A helical minibinder for a bacterial cold-shock domain

The target is a bacterial protein containing a cold-shock domain, a small beta-barrel fold known for binding single-stranded nucleic acids. The site lies across its beta strands, where exposed aromatic side chains are bordered by charged and polar residues.

Target sequence: MQRQKGVVSYFNERKGFGFLRDQEGRDVFVHFAEIQREGFQTLAPGEDVLFDYAEEGQGLRAVNVEVPQARPSLRRP

The starting binder has 82 residues and three helices: NEREEIKKEIEEILEEMSKFRKELLRQARKIRKEIKKLKKKKPLDKKEVQRIFREKINRFVDENPGFTELFRRANELVAKLQ

Predicted starting complex, target first:
Amino acid sequence: MQRQKGVVSYFNERKGFGFLRDQEGRDVFVHFAEIQREGFQTLAPGEDVLFDYAEEGQGLRAVNVEVPQARPSLRRP
Amino acid sequence: NEREEIKKEIEEILEEMSKFRKELLRQARKIRKEIKKLKKKKPLDKKEVQRIFREKINRFVDENPGFTELFRRANELVAKLQ
């Protein structure tokens, strides 16, 4: 129930992946498919996000990534 | 149905990317240590840190073209969700 807080440290729109920094200062991988945002599934460095850690053994990966305050657009096509 | 199938394919590709993802995370930690050393020698603001990190990560990805193909396939599948 308690989501993890992080800040976007890197995101490559053309390749569709990036990194978050968690509150422990670790890099956490994020693929754009995990971004819960309508329209463009991108992130900008500096954005605050909420996420869950994936269960992957080695390496940190984010799932269910939300941008709770910063929406790029509310208009629907 | 259709969206669930696409999400499952995306999950499969992410699992196939796991070895490249592990290498990418290892490089990220290595780069963070390098940046930490640089910050002790000269002031670096957040934008400069982001630039250095991006440049070094992009170089690693360019040196691993099979990695790029997995990302391309994932991007293709997400486009089908629109």

All structures here are computed, and each effect reflects how a prediction model rates the interface, with nothing measured in the laboratory. Every round mutates the template, meaning the best design so far, and is judged against it.

Round 1 changes P to G at position 43, a binder loop residue with no lasting contact with the target. Predicted affinity decreases, and the variant cannot be placed on the target with confidence. Contacts do not explain this, although glycine may loosen a loop that proline stiffens.

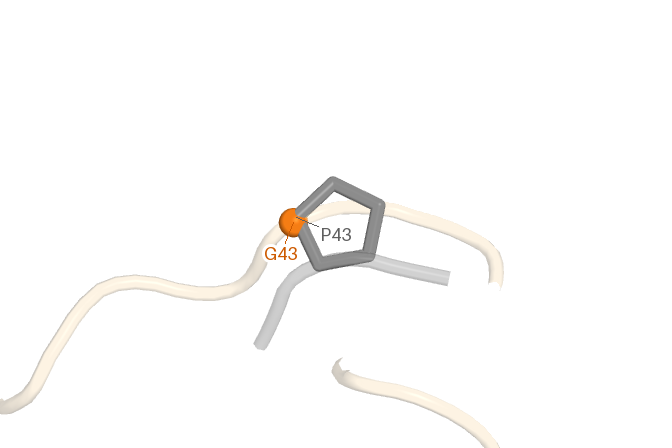
P to G at position 43, with no target residue near enough to draw; close-ups show the old side chain in gray, the new one in orange and target residues in blue. Only one of the repeated predictions is pictured each time, with dashes for its possible hydrogen bonds; only those that persist from model to model count as bonds in the text.

Round 2 changes D to E at position 62 in helix 2, where the aspartate forms a salt bridge with target K15. The mutation is predicted to be damaging, and the binding mode becomes uncertain. Since the charge is preserved, the extra methylene may put the carboxylate in a less useful place.

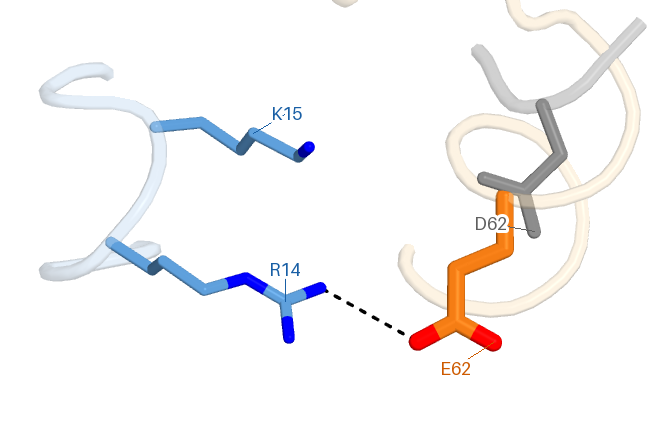
D to E at position 62, beside target R14 and K15.

Round 3 tries R to E at position 32 in helix 1. The arginine makes a salt bridge with target D27 and lies against target R21, despite their shared positive charge. Predicted affinity decreases, with no reliable arrangement of the complex. Glutamate could complement target R21, but it would also face the acidic D27, which suggests that the original salt bridge matters more.

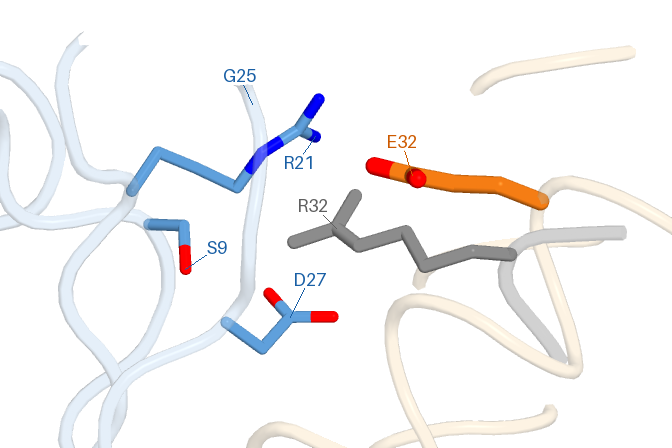
R to E at position 32, overlaid on the template's pose, with target S9, R21 and D27.

Round 4 combines R to M at position 21 with F to Y at position 53. Binder R21 rests on target F29 and the like-charged R61, while binder F53 lies against target Y10 and F19. The pair is predicted to be damaging and leaves the binder's placement unresolved. A hydroxyl may be hard to bury among those rings, but neither mutation can be blamed alone.

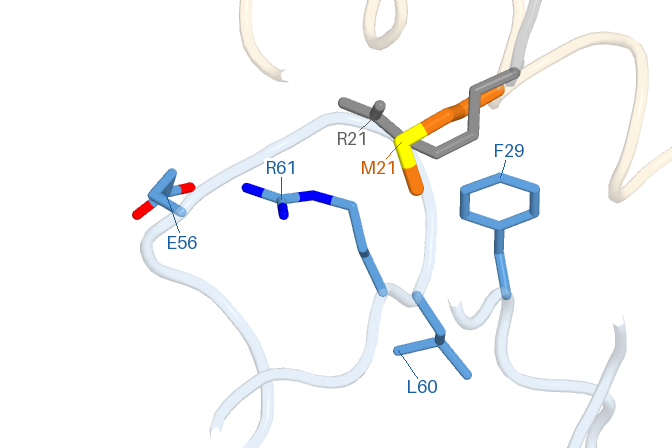
R to M at position 21, with target F29, E56, L60 and R61.

Round 5 pairs D to Y at position 62 with N to V at position 75. The aspartate is the partner of target K15, and the asparagine, in helix 3, touches target F32 and hydrogen bonds to the backbone of target R14. Predicted affinity decreases, and no dependable complex emerges. Two polar interactions are given up together, and either loss could contribute.

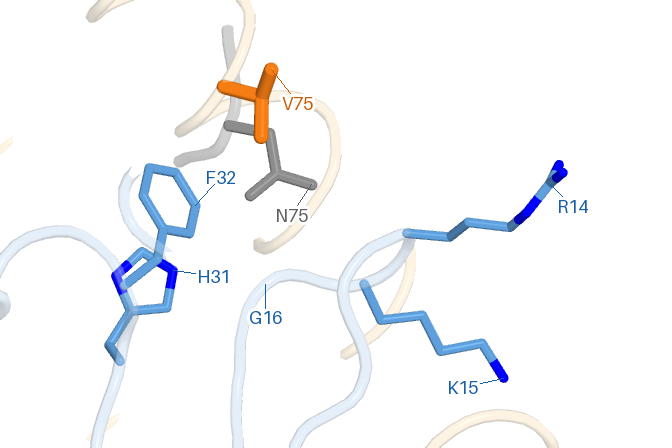
N to V at position 75, overlaid on the template's pose, with target R14, K15, H31 and F32.

Round 6 makes K to T at position 22 and R to N at position 32. The lysine contacts target Q58, and the arginine contacts target R21 and D27. Together they are predicted to be damaging, and the new contacts cannot be read reliably. Losing the salt bridge to D27 would fit round 3, though the threonine may share responsibility.

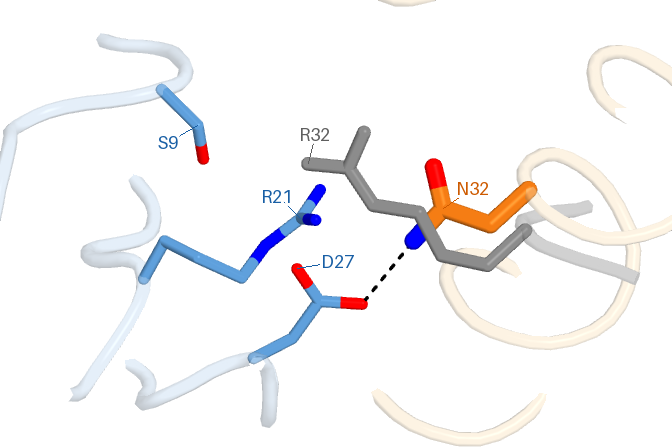
R to N at position 32, near target S9, R21 and D27.

Round 7 changes L to R at position 14, where helix 1 leans on target H31. Predicted affinity decreases, and the docking becomes doubtful. A long, charged side chain is plausibly a poor substitute for a compact nonpolar one against the histidine ring.

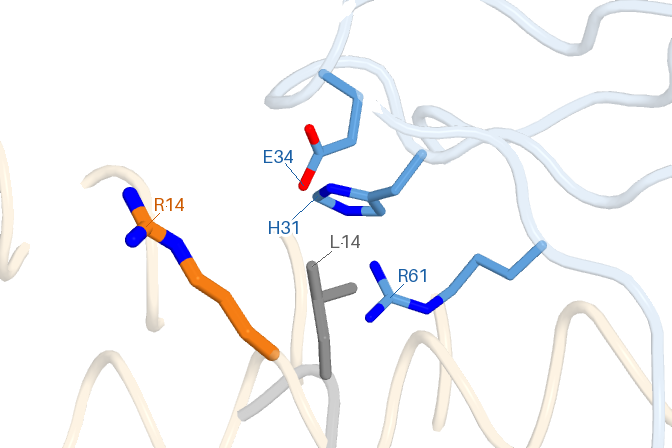
L to R at position 14, overlaid on the template's pose, with target H31, E34 and R61.

Round 8 tries I to W at position 57 in helix 2, which sits among target Y10, F17 and F19. This is predicted to be damaging, with no well-defined complex. Although tryptophan often suits aromatic surfaces, it is probably too bulky for the space that isoleucine fills.

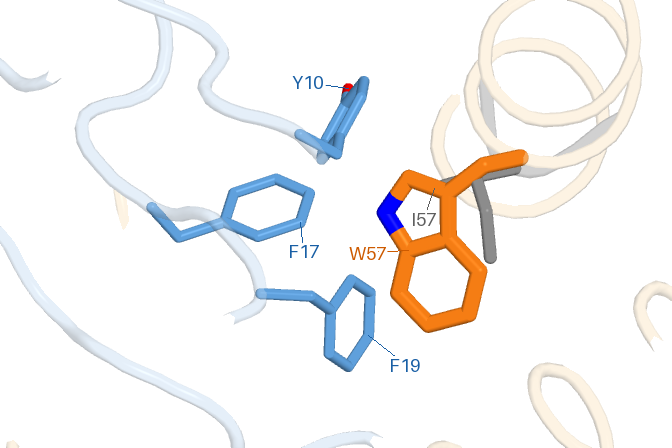
I to W at position 57, overlaid on the template's pose, with target Y10, F17 and F19.

Round 9 changes L to E at position 24 in helix 1, a residue covering target F17, F19 and F29. Predicted affinity decreases, and the binder's position is again uncertain. Burying a carboxylate among phenylalanines would strip it of water without offering a countercharge, a likely cause.

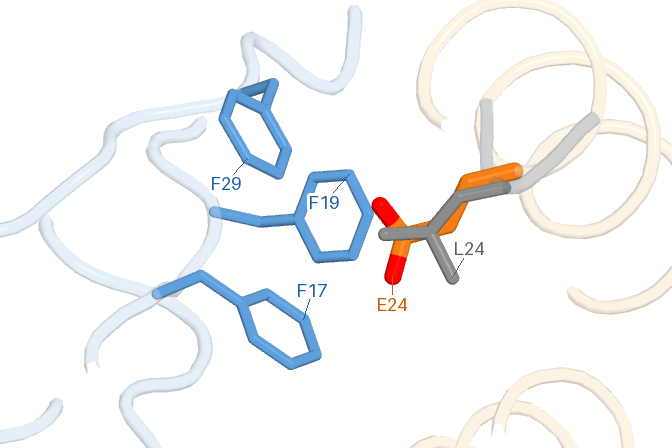
L to E at position 24, overlaid on the template's pose, with target F17, F19 and F29.

Round 10 tries A to I at position 74 in helix 3, where alanine only grazes target H31 and F32. The mutation is predicted to be damaging and yields no trustworthy placement. The branched side chain may crowd H31. However, every variant so far has lost a clear binding mode, even the loop mutant, so the starting complex may simply be easy to unsettle.

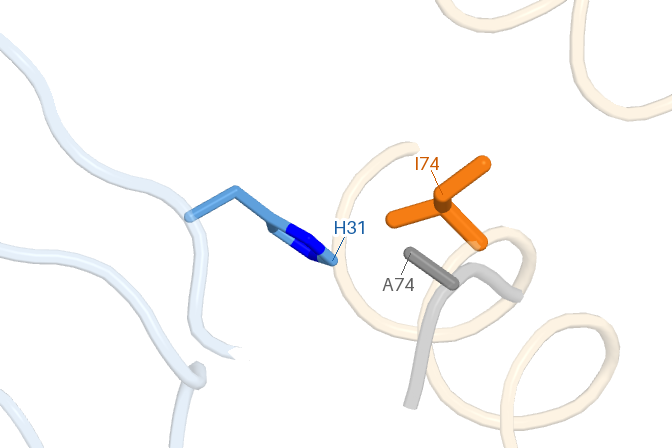
A to I at position 74, beside target H31.

Round 11 changes L to F at position 25 in helix 1, which contacts target F19 and L60. The mutation is predicted to be tolerated, with about the same affinity, and the starting design remains the template. The ring keeps both contacts and also reaches target D27, F29 and G59, while binder A28 loses its contact with D27. Touching more of the target need not mean a better fit.

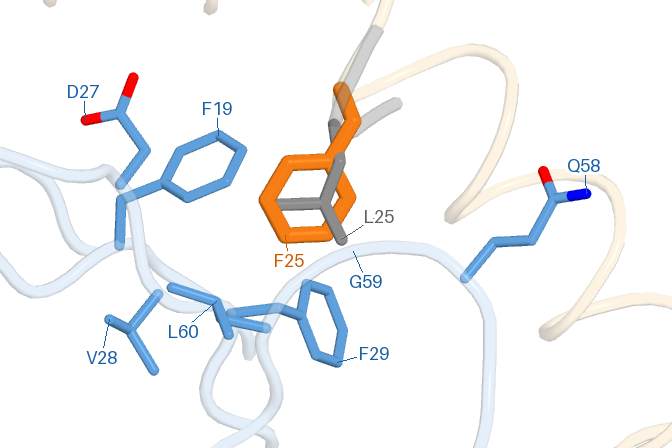
L to F at position 25, with target F19, D27, F29, G59 and L60.

Round 12 combines R to I at position 21 with N to Q at position 75. The arginine lies against target F29 and R61, and the asparagine engages target F32 and the backbone of R14. Predicted affinity increases, and both mutations enter the template. Binder I21 keeps the F29 contact without placing a positive charge beside R61. Binder Q75 stays against F32, although the backbone hydrogen bond is absent from this model. Relief of charge repulsion is a plausible contribution, but the mutations are not separated, and methionine removed the same charge in round 4 without a net gain for that pair.

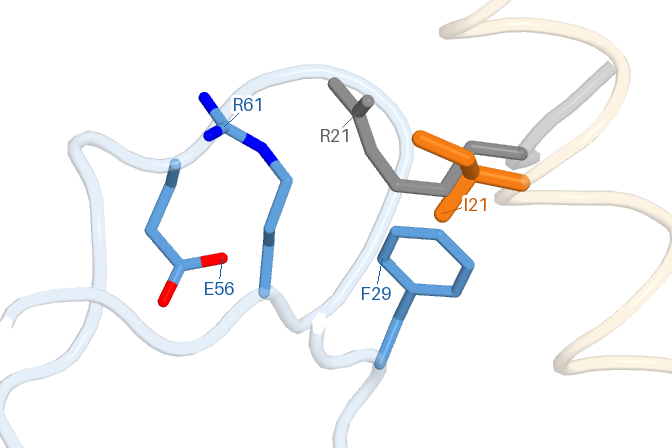
R to I at position 21, with target F29, E56 and R61.

Round 13 changes Q to L at position 50 in helix 2, which lightly brushes target P45 and G46. Predicted affinity decreases, so the mutation is dropped. Leucine now contacts target S9, and a hydrophobic group may gain little against this polar edge of the site.

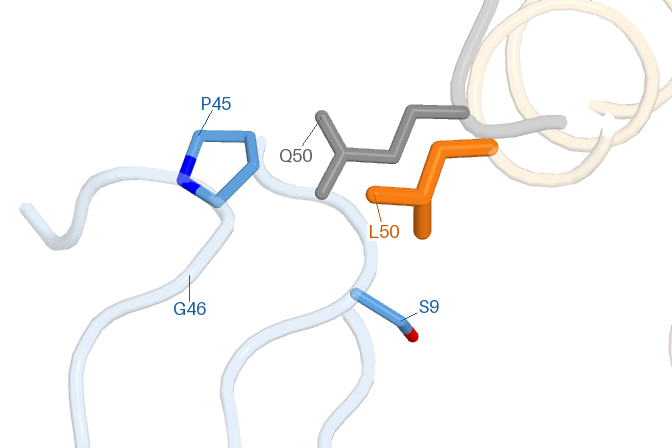
Q to L at position 50, with target S9, P45 and G46.

Round 14 tries F to L at position 71 in helix 3. This phenylalanine contacts target K15, F17, F29 and H31 in the starting design, but in the current template it only skims F29 and H31. Predicted affinity increases greatly, and the variant becomes the template. Leucine settles against target K15 and F17, and binder L14 regains its contact with H31. The smaller side chain probably lets the helices seat more closely. The gain comes despite binder E11 and E15 approaching the like charges of target E34 and E56, respectively.

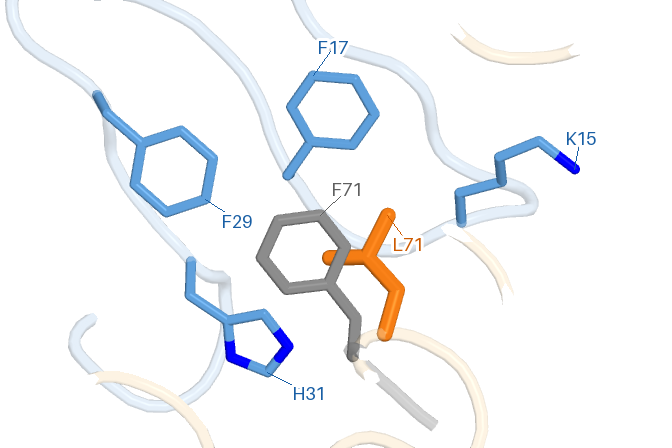
F to L at position 71, with target K15, F17, F29 and H31.

Round 15 changes A to S at position 74, where alanine now makes only marginal contact with target H31. The mutation is predicted to be advantageous and is carried forward. Serine forms a hydrogen bond with H31, and binder E11 is no longer close to target E34. Set beside the isoleucine tried on the starting design, this suggests that the position suits a small side chain with a polar group for the histidine.

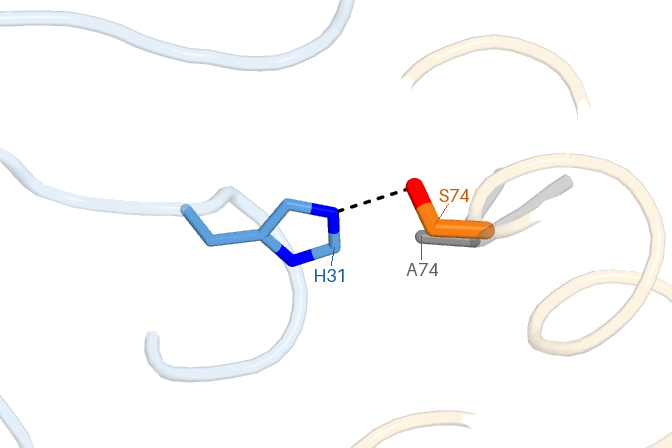
A to S at position 74, beside target H31.

Round 16 makes S to H at position 18 and K to P at position 19, both in helix 1 and neither in steady contact with the target. Predicted affinity is essentially unchanged, and the template is kept. The histidine just reaches target L60, while the proline stays out of the interface. Proline usually strains a helix, so this neutral result is no reason to favor it here.

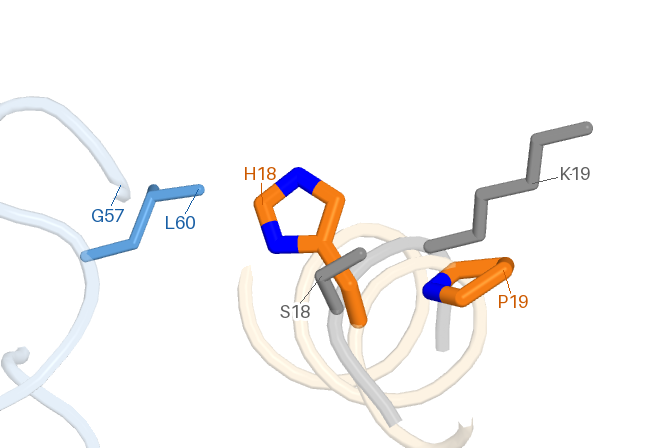
S to H at position 18 and K to P at position 19, with target G57 and L60.

Round 17 changes F to D at position 53 in helix 2, whose ring lies against target Y10 and F19. Predicted affinity decreases sharply. Aspartate leaves both rings and makes only a faint contact with target S9. Binder L24 also loses target F17 and F29, and binder A28 loses F19. Binder I57 does gain a contact with F17, but binder E11 again approaches target E34. The phenylalanine appears to anchor the hydrophobic center, so that a short, charged replacement disturbs the neighboring helix too.

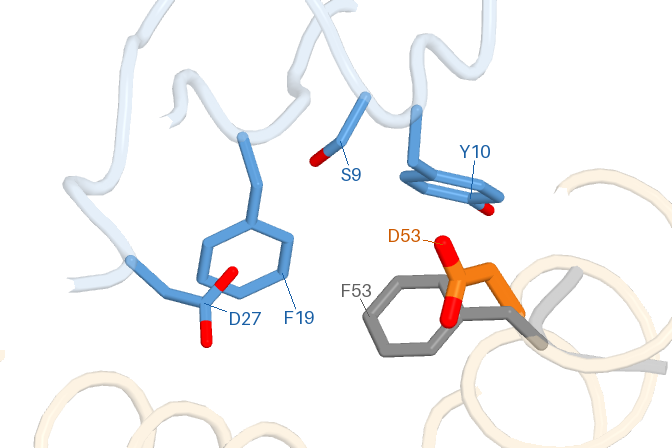
F to D at position 53, with target S9, Y10, F19 and D27.

Round 18 pairs I to V at position 13 with N to D at position 58. The isoleucine has no regular target contact, and the asparagine hydrogen bonds to target Y10. The pair is predicted to be tolerated, with no clear gain, and is not adopted. Binder V13 remains away from the target, and binder D58 keeps the hydrogen bond, probably because either side chain can accept one from tyrosine. Elsewhere, binder K22 and L25 gain contacts with target Q58 and G59, respectively, while binder R32 loses its packing against D27.

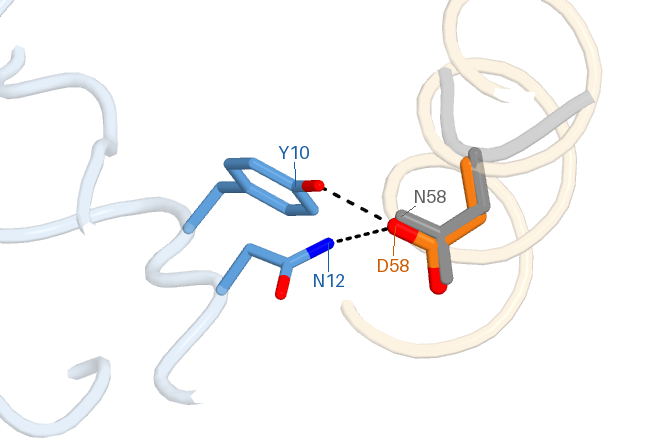
N to D at position 58, with target Y10 and N12.

The best design overall is the template from round 15. It carries R to I at position 21, F to L at position 71, A to S at position 74 and N to Q at position 75. Its predicted affinity is far above that of the starting design, and its interface is modelled with confidence.

Final sequence: NEREEIKKEIEEILEEMSKFIKELLRQARKIRKEIKKLKKKKPLDKKEVQRIFREKINRFVDENPGFTELLRRSQELVAKLQ

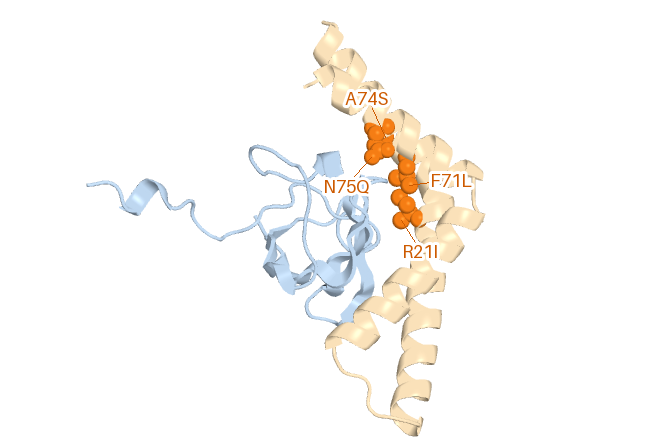
The final complex, with the target in pale blue, the binder in pale orange and the side chains that differ from the start as orange spheres.

The predictions favor a binder that covers target Y10, F17, F19 and F29 with well-fitted nonpolar side chains. At the center are binder F53 and the aliphatic L24 and I57, surrounded by I21, L25, A28, V61, F67 and L71. Size matters here: leucine is much preferred to phenylalanine at position 71, while position 25 accepts either. Further out, binder L14 and V78 cover target H31 and F32.

Around this center, the predictions favor matched polar groups. Binder R32 pairs with target D27, a small serine at position 74 hydrogen bonds to target H31, and asparagine or aspartate at position 58 does the same with target Y10. In the final model, binder Q75 also reaches the backbone of target R14. The changes to avoid are charges at the nonpolar positions 14, 24 and especially 53, extra bulk at 57 or 74, leucine at 50, and replacement of binder R32, P43 or D62. Those warnings drawn from the first ten rounds are the least specific, because the variants offer no reliable structure to explain them.